The starting design was a 124-residue nanobody (VHH) modelled against a molybdopterin-guanine dinucleotide biosynthesis protein B (MobB) domain-containing protein from Alphaproteobacteria.

Target sequence: MKVIGIIGWKNSGKTFFAQRIIKKLTQKGINVASIKRAHHDFDIDTPNTDSYLLRKAGSKQVIVSSSKRWAKITELDNKKEKKLEELLRELTNTDVVIVEGFKKELHKKIEIINHSNENYLFNEIENVIAVVTDNKLNTSLPQFKKNEIDLIVNFILKY

Starting nanobody sequence: QVQLVESGGGLVQAGGSLRLSCAASRRISEFFAIAWFRQAPGKEREFVAKIIIAADLTTYGDSVKGRFTISRDNAEYLVYLQMDSLKPEDTAVYYCAARKGYGNAFDESDYDYWGQGTQVTVSS

The two are predicted to dock like this:
Amino acid sequence: MKVIGIIGWKNSGKTFFAQRIIKKLTQKGINVASIKRAHHDFDIDTPNTDSYLLRKAGSKQVIVSSSKRWAKITELDNKKEKKLEELLRELTNTDVVIVEGFKKELHKKIEIINHSNENYLFNEIENVIAVVTDNKLNTSLPQFKKNEIDLIVNFILKY
Amino acid sequence: QVQLVESGGGLVQAGGSLRLSCAASRRISEFFAIAWFRQAPGKEREFVAKIIIAADLTTYGDSVKGRFTISRDNAEYLVYLQMDSLKPEDTAVYYCAARKGYGNAFDESDYDYWGQGTQVTVSS
């Protein structure tokens, strides 16, 4: 199982880029999972649906299941947020995991750079293995242009 | 007319090692994935390891992760399973399987071609 983070500053296009990578990987027959760190006040369920109402009534765990998909929601109630490693252990039958967030964890990462500036994350964050930008940067890291999706996917698979 | 033949099975003491071989009658580059499965007496076939051939991407079942290694030969007719730190619960018939086309490749039903199997017995 290979784990790759997508990192970058706000509005760098991380999610859009992650979507393109996932699409290409799945077209190659690769089983892909995704992990995204959300905001503290995140609600995943739709207001006023049955599962939402059960959770608001006090259910600490809610499972929603159908013939096509299922989900589990667990309230943490001031308990520690799960670390990336713990979330990875929840995945089964997965070839590649794309991670958005958790940038201080030890997984390998690709940085998406939208603007030429001096505050690149690869100077502060461990295990950045490549950069994606349309600018030329003075770094020893492999560089890819934003439209080079096939090359980036091949880099991820070979690394 | 695809044939897969496993070899290298046998009896080994716990903590020991074995290397299994899967000989394909065609170049392994003709397949999307080649995998090892195993079946202990009275149990269902269990996914052990796979390699996605074009990508050299390996994936392992949780029970063997860190102990087993799947690899391929340079001539592209053989796939190996190196089994280290063997345990009695690794005792099973080991099967090589191949999938031709793109798709999910974790379940027994995802594979098009199967070998006859080779017995691995790990004594305590």

The nanobody sat on the target mainly through CDR2 and CDR3 (numbering is sequential along each chain and follows no antibody scheme). In CDR2, Lys50 formed a salt bridge and Thr59 a hydrogen bond with target Asp95, while Ala55 rested on target Leu157 and Leu57 on target Lys2. In CDR3, Tyr102 lay against target Lys28, Asn104 hydrogen-bonded to target Asn31, and Phe106 covered the target loop residues Asn31, Asn93, Thr94 and Asp95. CDR1 contributed Phe32, which met target Gly29.

Nothing was measured in the laboratory: all structures were predicted, and each effect was judged from the computed interface. Each mutant was made from, and compared with, the best design up to that point, termed the parent.

The predicted effect of L57D+Y102F+G103S was strongly negative. No reliable complex was obtained, so the new contacts could not be examined. In the parent, Leu57 and Tyr102 had leaned on target Lys2 and Lys28, and Gly103 had grazed target Gly29. Trading a hydrophobic contact for a carboxylate, or restricting a flexible glycine, could have been costly, but the three substitutions were not separated.

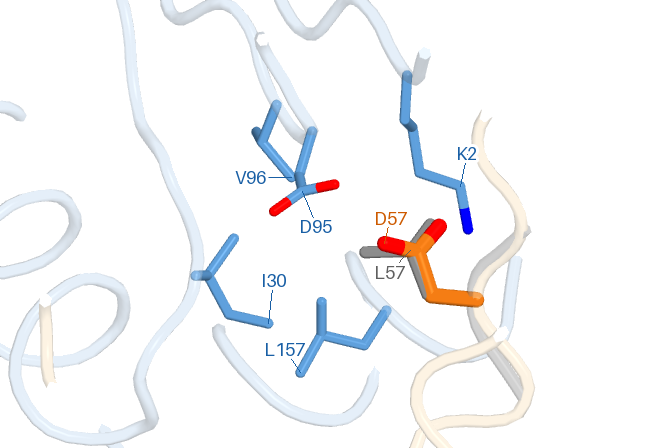
L57D is superposed on the parent's pose, with the old side chain in gray, the new one in orange and target Lys2, Ile30, Asp95, Val96 and Leu157 in blue. These views use one predicted model apiece and draw its polar contacts as dashes; the description keeps to bonds found in a majority of the models.

F32Y, in CDR1, had a neutral predicted effect and was not kept. The tyrosine preserved the ring contact with target Gly29 and added hydrogen bonds to the backbone of target Lys28 and Gly29. Such bonds may do little more than replace those the same groups would make with water.

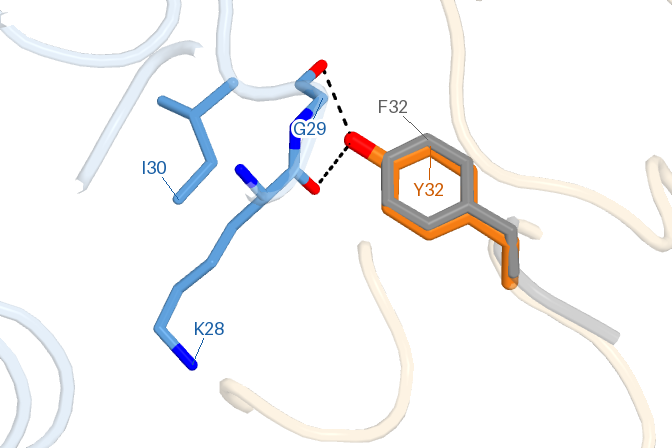
F32Y is shown beside target Lys28, Gly29 and Ile30.

For A54L+F106L, the predicted effect was large and negative, and the nanobody could not be placed with confidence. Ala54 in CDR2 had only brushed target Lys158, whereas Phe106 had spanned target Asn31 and Asn93 through Asp95. Loss of that flat ring seemed the likelier cause, although crowding by Leu54 could not be excluded.

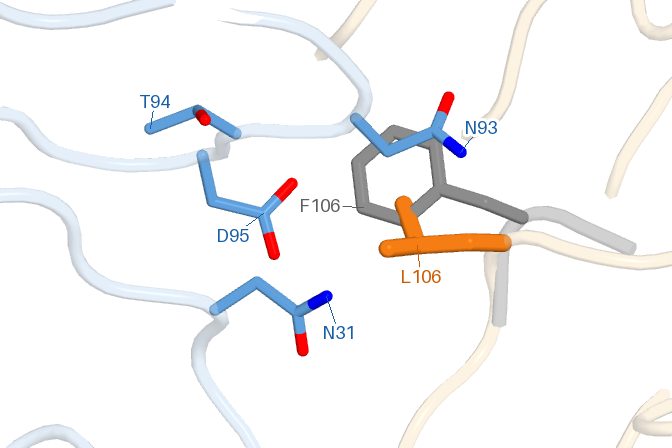
F106L is overlaid on the parent's pose with target Asn31, Asn93, Thr94 and Asp95.

F32T+A55M gave a strongly negative predicted effect, with no dependable binding mode. The pair removed the CDR1 ring from target Gly29 and put a long, flexible side chain where Ala55 had met target Leu157. Either substitution, or both, could have been responsible.

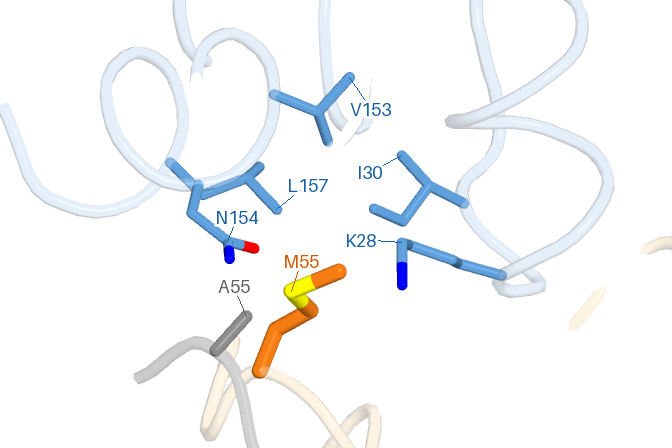
A55M is shown with target Lys28, Ile30, Val153, Asn154 and Leu157.

The predicted effect of F32Y+Y102P was neutral, and the parent was retained. Binder Tyr32 again lay on target Gly29 and hydrogen-bonded to its backbone, while Pro102 in CDR3 made only glancing contact with target Lys28 and Gly29. Since F32Y alone had been neutral, the contact between binder Tyr102 and target Lys28 appeared dispensable.

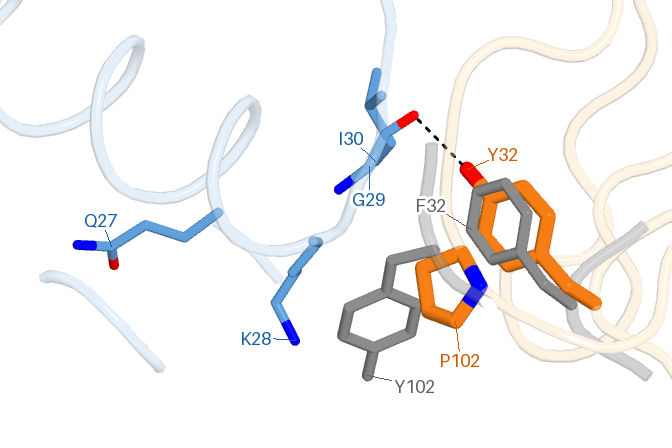
F32Y+Y102P is shown near target Gln27, Lys28, Gly29 and Ile30.

F106Y added a single hydroxyl to CDR3, and its predicted effect was strongly negative. The parent's fit against target Asn31, Asn93, Thr94 and Asp95 gave way to an uncertain placement. Although these target residues are polar, their amide planes and aliphatic carbons can support a nonpolar ring, and the hydroxyl may have been difficult to accommodate or costly to bury there.

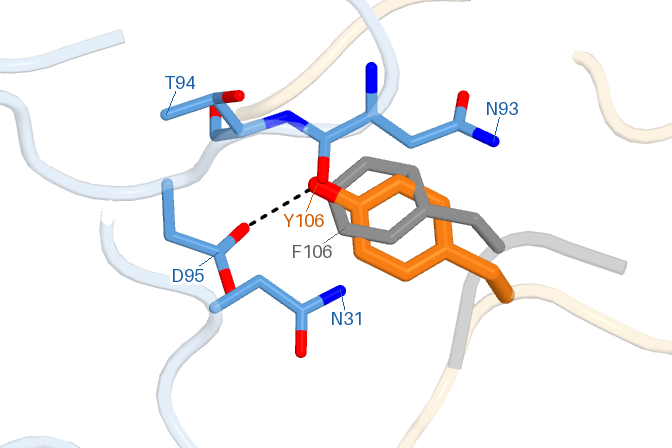
F106Y is shown against target Asn31, Asn93, Thr94 and Asp95.

With F106N, the predicted effect was also large and negative, and no convincing complex formed. Asparagine offered hydrogen-bonding groups to the same polar target loops but far less surface. The two single mutants together suggested that this patch depended on the size and nonpolar face of a phenyl ring.

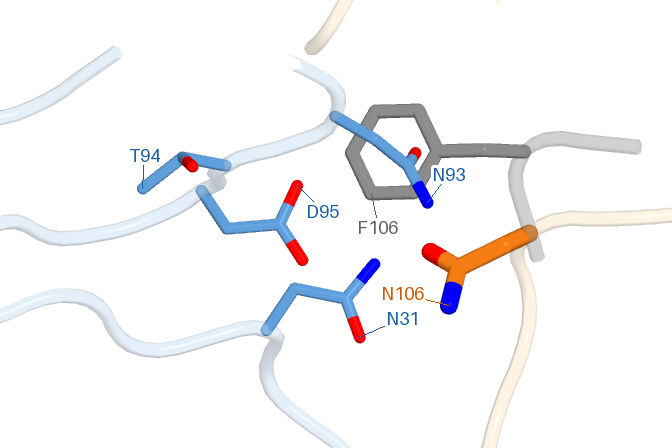
F106N is shown with target Asn31 and Asn93 through Asp95.

A55W, in CDR2, had a strongly positive predicted effect, and this mutant became the parent. Alanine had reached only target Leu157. Tryptophan contacted target Lys28, Ile30, Leu157 and Lys158 and hydrogen-bonded to target Asn154, bridging two helical segments and an adjoining loop. The indole probably filled space that the methyl group had left open, with isoleucine, leucine and the aliphatic stems of the lysines providing a suitably hydrophobic bed.

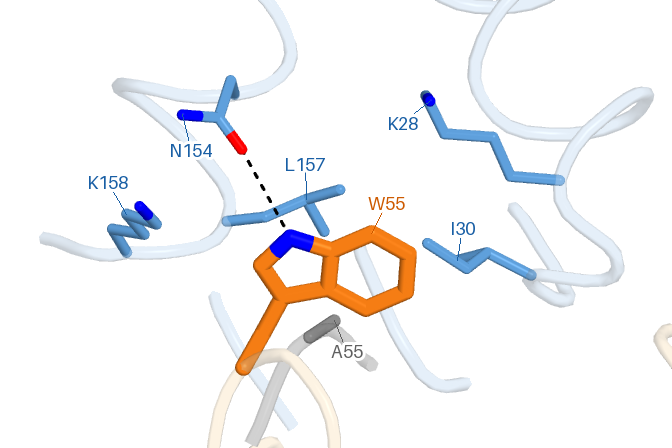
A55W is shown among target Lys28, Ile30, Asn154, Leu157 and Lys158.

For W55A+D107S+E108S, the predicted effect was strongly negative. Binder position 55 fell back to touching target Leu157 alone, and a new contact between binder Leu57 and target Asp95 did not compensate. CDR3 positions 107 and 108 had no persistent contact with the target before or after. Given the result of A55W alone, removal of the indole was the most plausible cause, though an indirect effect of the serines remained possible.

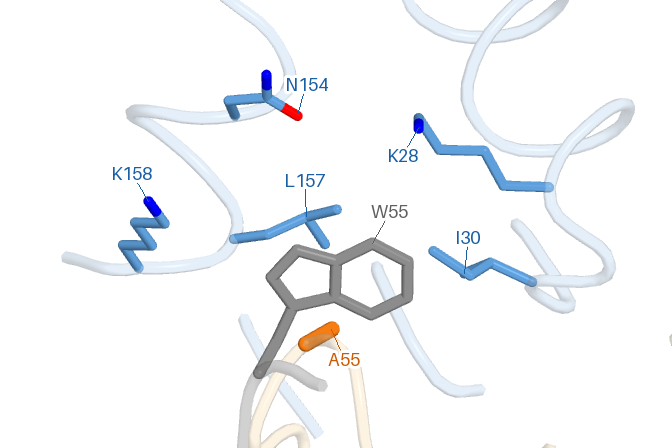
W55A is shown with target Lys28, Ile30, Asn154, Leu157 and Lys158.

T58F+G103N produced a large negative predicted effect that the contacts did not explain. Position 58 in CDR2 kept its main-chain hydrogen bond with the backbone of target Met1, and position 103 in CDR3 still just grazed target Gly29. Either substitution may instead have altered the preferred conformation of its loop.

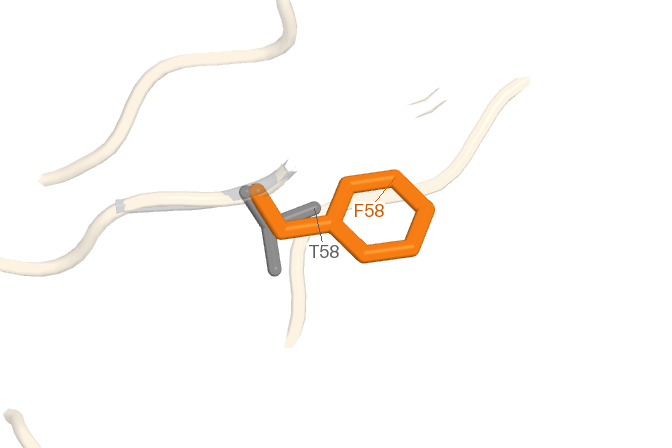
T58F is shown with no target residue near enough to be drawn.

The predicted effect of A54E+Y102R was positive, and both substitutions were carried forward. Like the alanine in its parent, Glu54 in CDR2 made no lasting contact with the target. Arg102 in CDR3 lay against target Lys28 as the tyrosine had, but brought two positive charges close together, which is ordinarily unfavorable. The contacts therefore did not account for the gain, and neither substitution could be credited alone.

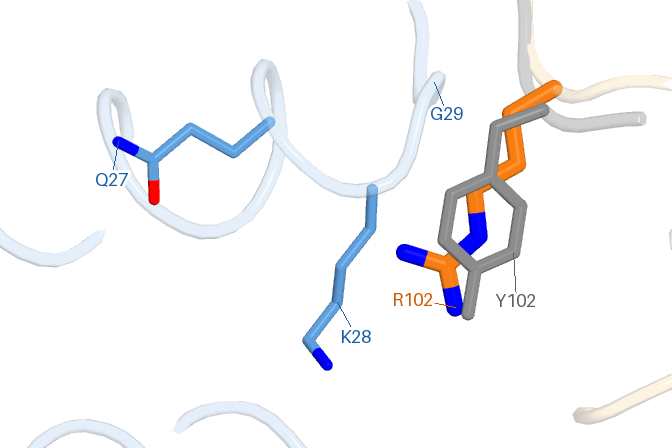
Y102R is shown next to target Gln27, Lys28 and Gly29.

I52M+L57F+N104P had a positive predicted effect and became the next parent. In CDR2, Met52 settled onto target Ile30 and Asp95, which isoleucine had scarcely reached. Leu57 had contacted target Lys2 and Ile30, whereas Phe57 engaged target Lys2 and Val96, both in strands, together with Asp95 and Leu157. In CDR3, Pro104 gave up the hydrogen bond to target Asn31 and kept only a faint contact. Elsewhere, binder Trp55 regained its hydrogen bond to target Asn154, which had lapsed in the parent, and binder Thr58 lost its backbone bond to target Met1. Broader nonpolar packing by CDR2 may have outweighed the lost bonds, but the individual contributions were not resolved.

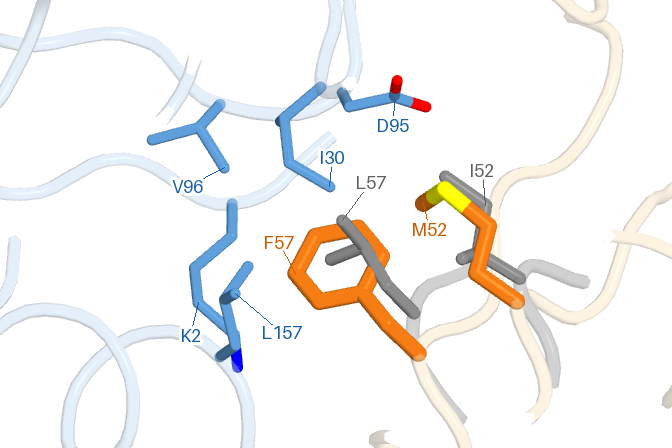
I52M+L57F is shown with target Lys2, Ile30, Asp95, Val96 and Leu157.

For F32V+F106Y, the predicted effect was strongly negative. Binder Val32 no longer reached target Gly29. Tyr106 kept the contacts of the phenylalanine and added hydrogen bonds to target Asp95 and the backbone of target Thr94. Meanwhile, binder Met52 lost its packing against target Asp95, and binder Arg102 no longer held its charge near target Lys28. The outcome agreed with that of F106Y alone, although the missing CDR1 ring may also have mattered; the extra hydrogen bonds did not rescue the mutant.

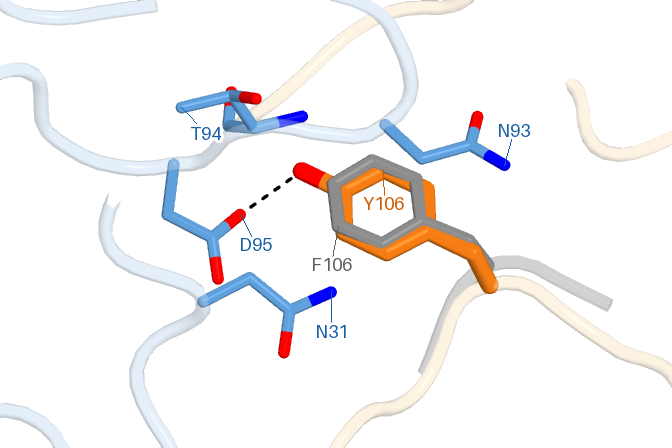
F106Y is shown beside target Asn31, Asn93, Thr94 and Asp95.

M52G+F57S+F106N had a large negative predicted effect, leaving the nanobody without a well-defined position. The three parent side chains had together covered much of the site, and all had touched target Asp95. Replacing them with small or polar residues presumably removed too much packing surface, and F106N alone had already been damaging in the starting design.

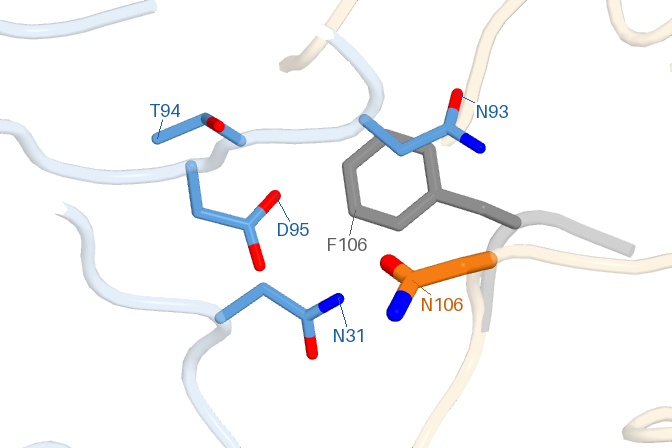
F106N is superposed on the parent's pose with target Asn31, Asn93, Thr94 and Asp95.

The predicted effect of W55A+F57V+F106Y was strongly negative, and the modelled complex was unreliable. The mutant withdrew the indole from the target helices, shortened the side chain that had extended to target Val96 and Leu157, and added the hydroxyl at binder position 106. Earlier mutants implicated the first and third substitutions, so the tolerance for Val57 could not be judged.

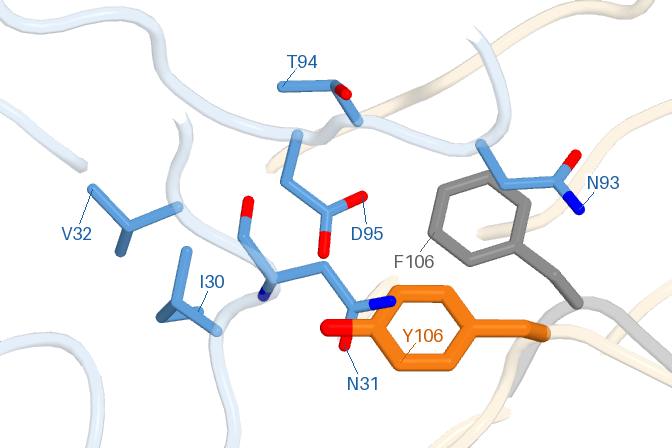
F106Y is overlaid on the parent's pose with target Ile30, Asn31, Val32 and Asn93 through Asp95.

R102P was neutral in its predicted effect, so arginine was retained. Proline in CDR3 only skimmed target Lys28 and Gly29, giving up both the packing against the lysine and the proximity of like charges. These changes may have offset each other, or the position may simply have contributed little, as F32Y+Y102P had suggested. The earlier gain from A54E+Y102R did not appear to require keeping the arginine.

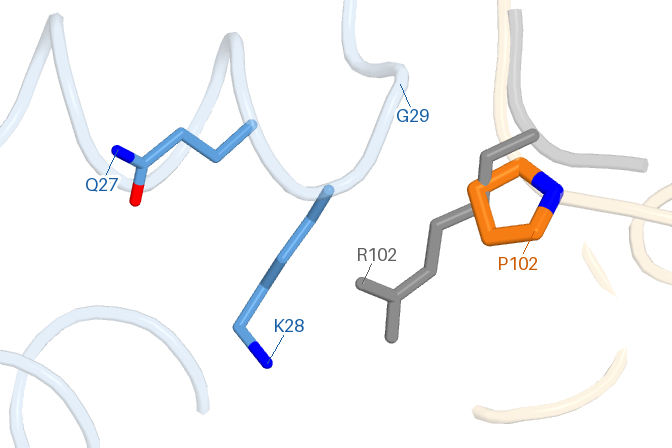
R102P is shown near target Gln27, Lys28 and Gly29.

With K50Y+F106N, the predicted effect was large and negative, and no trustworthy placement emerged. The pair removed both the CDR2 lysine that formed the salt bridge to target Asp95 and the CDR3 ring that lay against the same residue. Because F106N had been disruptive by itself, this mutant did not establish the importance of the salt bridge.

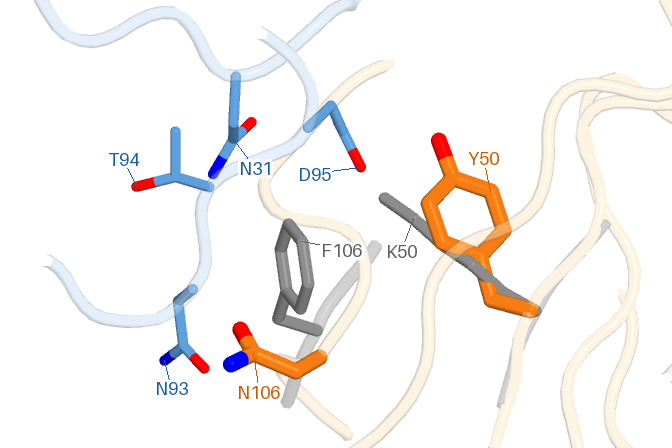
K50Y+F106N is superposed on the parent's pose beside target Asn31, Asn93, Thr94 and Asp95.

P104Y had a neutral predicted effect and was not adopted. Where proline in CDR3 had hardly met target Asn31, tyrosine lay against it and hydrogen-bonded to target Asn93. As with F32Y, the added interactions may only have repaid the cost of displacing water from polar groups.

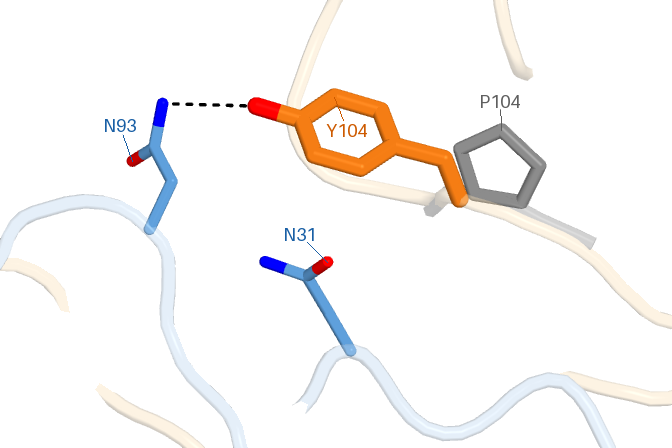
P104Y is shown with target Asn31 and Asn93.

The best design overall was the starting nanobody with I52M+A54E+A55W+L57F+Y102R+N104P. Relative to the start, the combined predicted effect was strongly positive, and the interface was modelled with confidence.

Final nanobody sequence: QVQLVESGGGLVQAGGSLRLSCAASRRISEFFAIAWFRQAPGKEREFVAKIMIEWDFTTYGDSVKGRFTISRDNAEYLVYLQMDSLKPEDTAVYYCAARKGRGPAFDESDYDYWGQGTQVTVSS

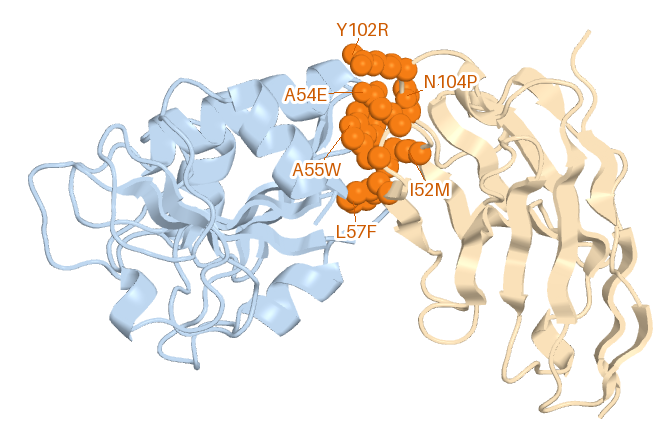
The whole final complex is shown with the target in pale blue, the nanobody in pale orange and the side chains that differ from the start as orange spheres.

Taken together, the predictions favored a binder that laid large, mostly nonpolar side chains across this largely polar site. The evidence was clearest for two binder positions: tryptophan at 55, spanning target Lys28, Ile30, Leu157 and Lys158, and phenylalanine at 106, covering target Asn31 and Asn93 through Asp95. Methionine at 52 and phenylalanine at 57 extended the packing around target Ile30, Asp95 and Val96, although they were favored only as a group with Pro104. Binder Lys50 and Thr59 remained the polar partners of target Asp95, but their contributions were never isolated. Binder position 32 accepted either phenylalanine or tyrosine over target Gly29, and positions 102 and 104 tolerated quite different side chains.

The predictions disfavored returning binder position 55 to alanine and every tested replacement of Phe106, even tyrosine. Mutants that removed the ring at binder position 32 or replaced Gly103 also fared poorly, though always alongside other substitutions. Extra hydrogen bonds from new tyrosines brought no predicted advantage, whereas the one gain traced to a single substitution came from a large aromatic side chain reaching across the target's helices.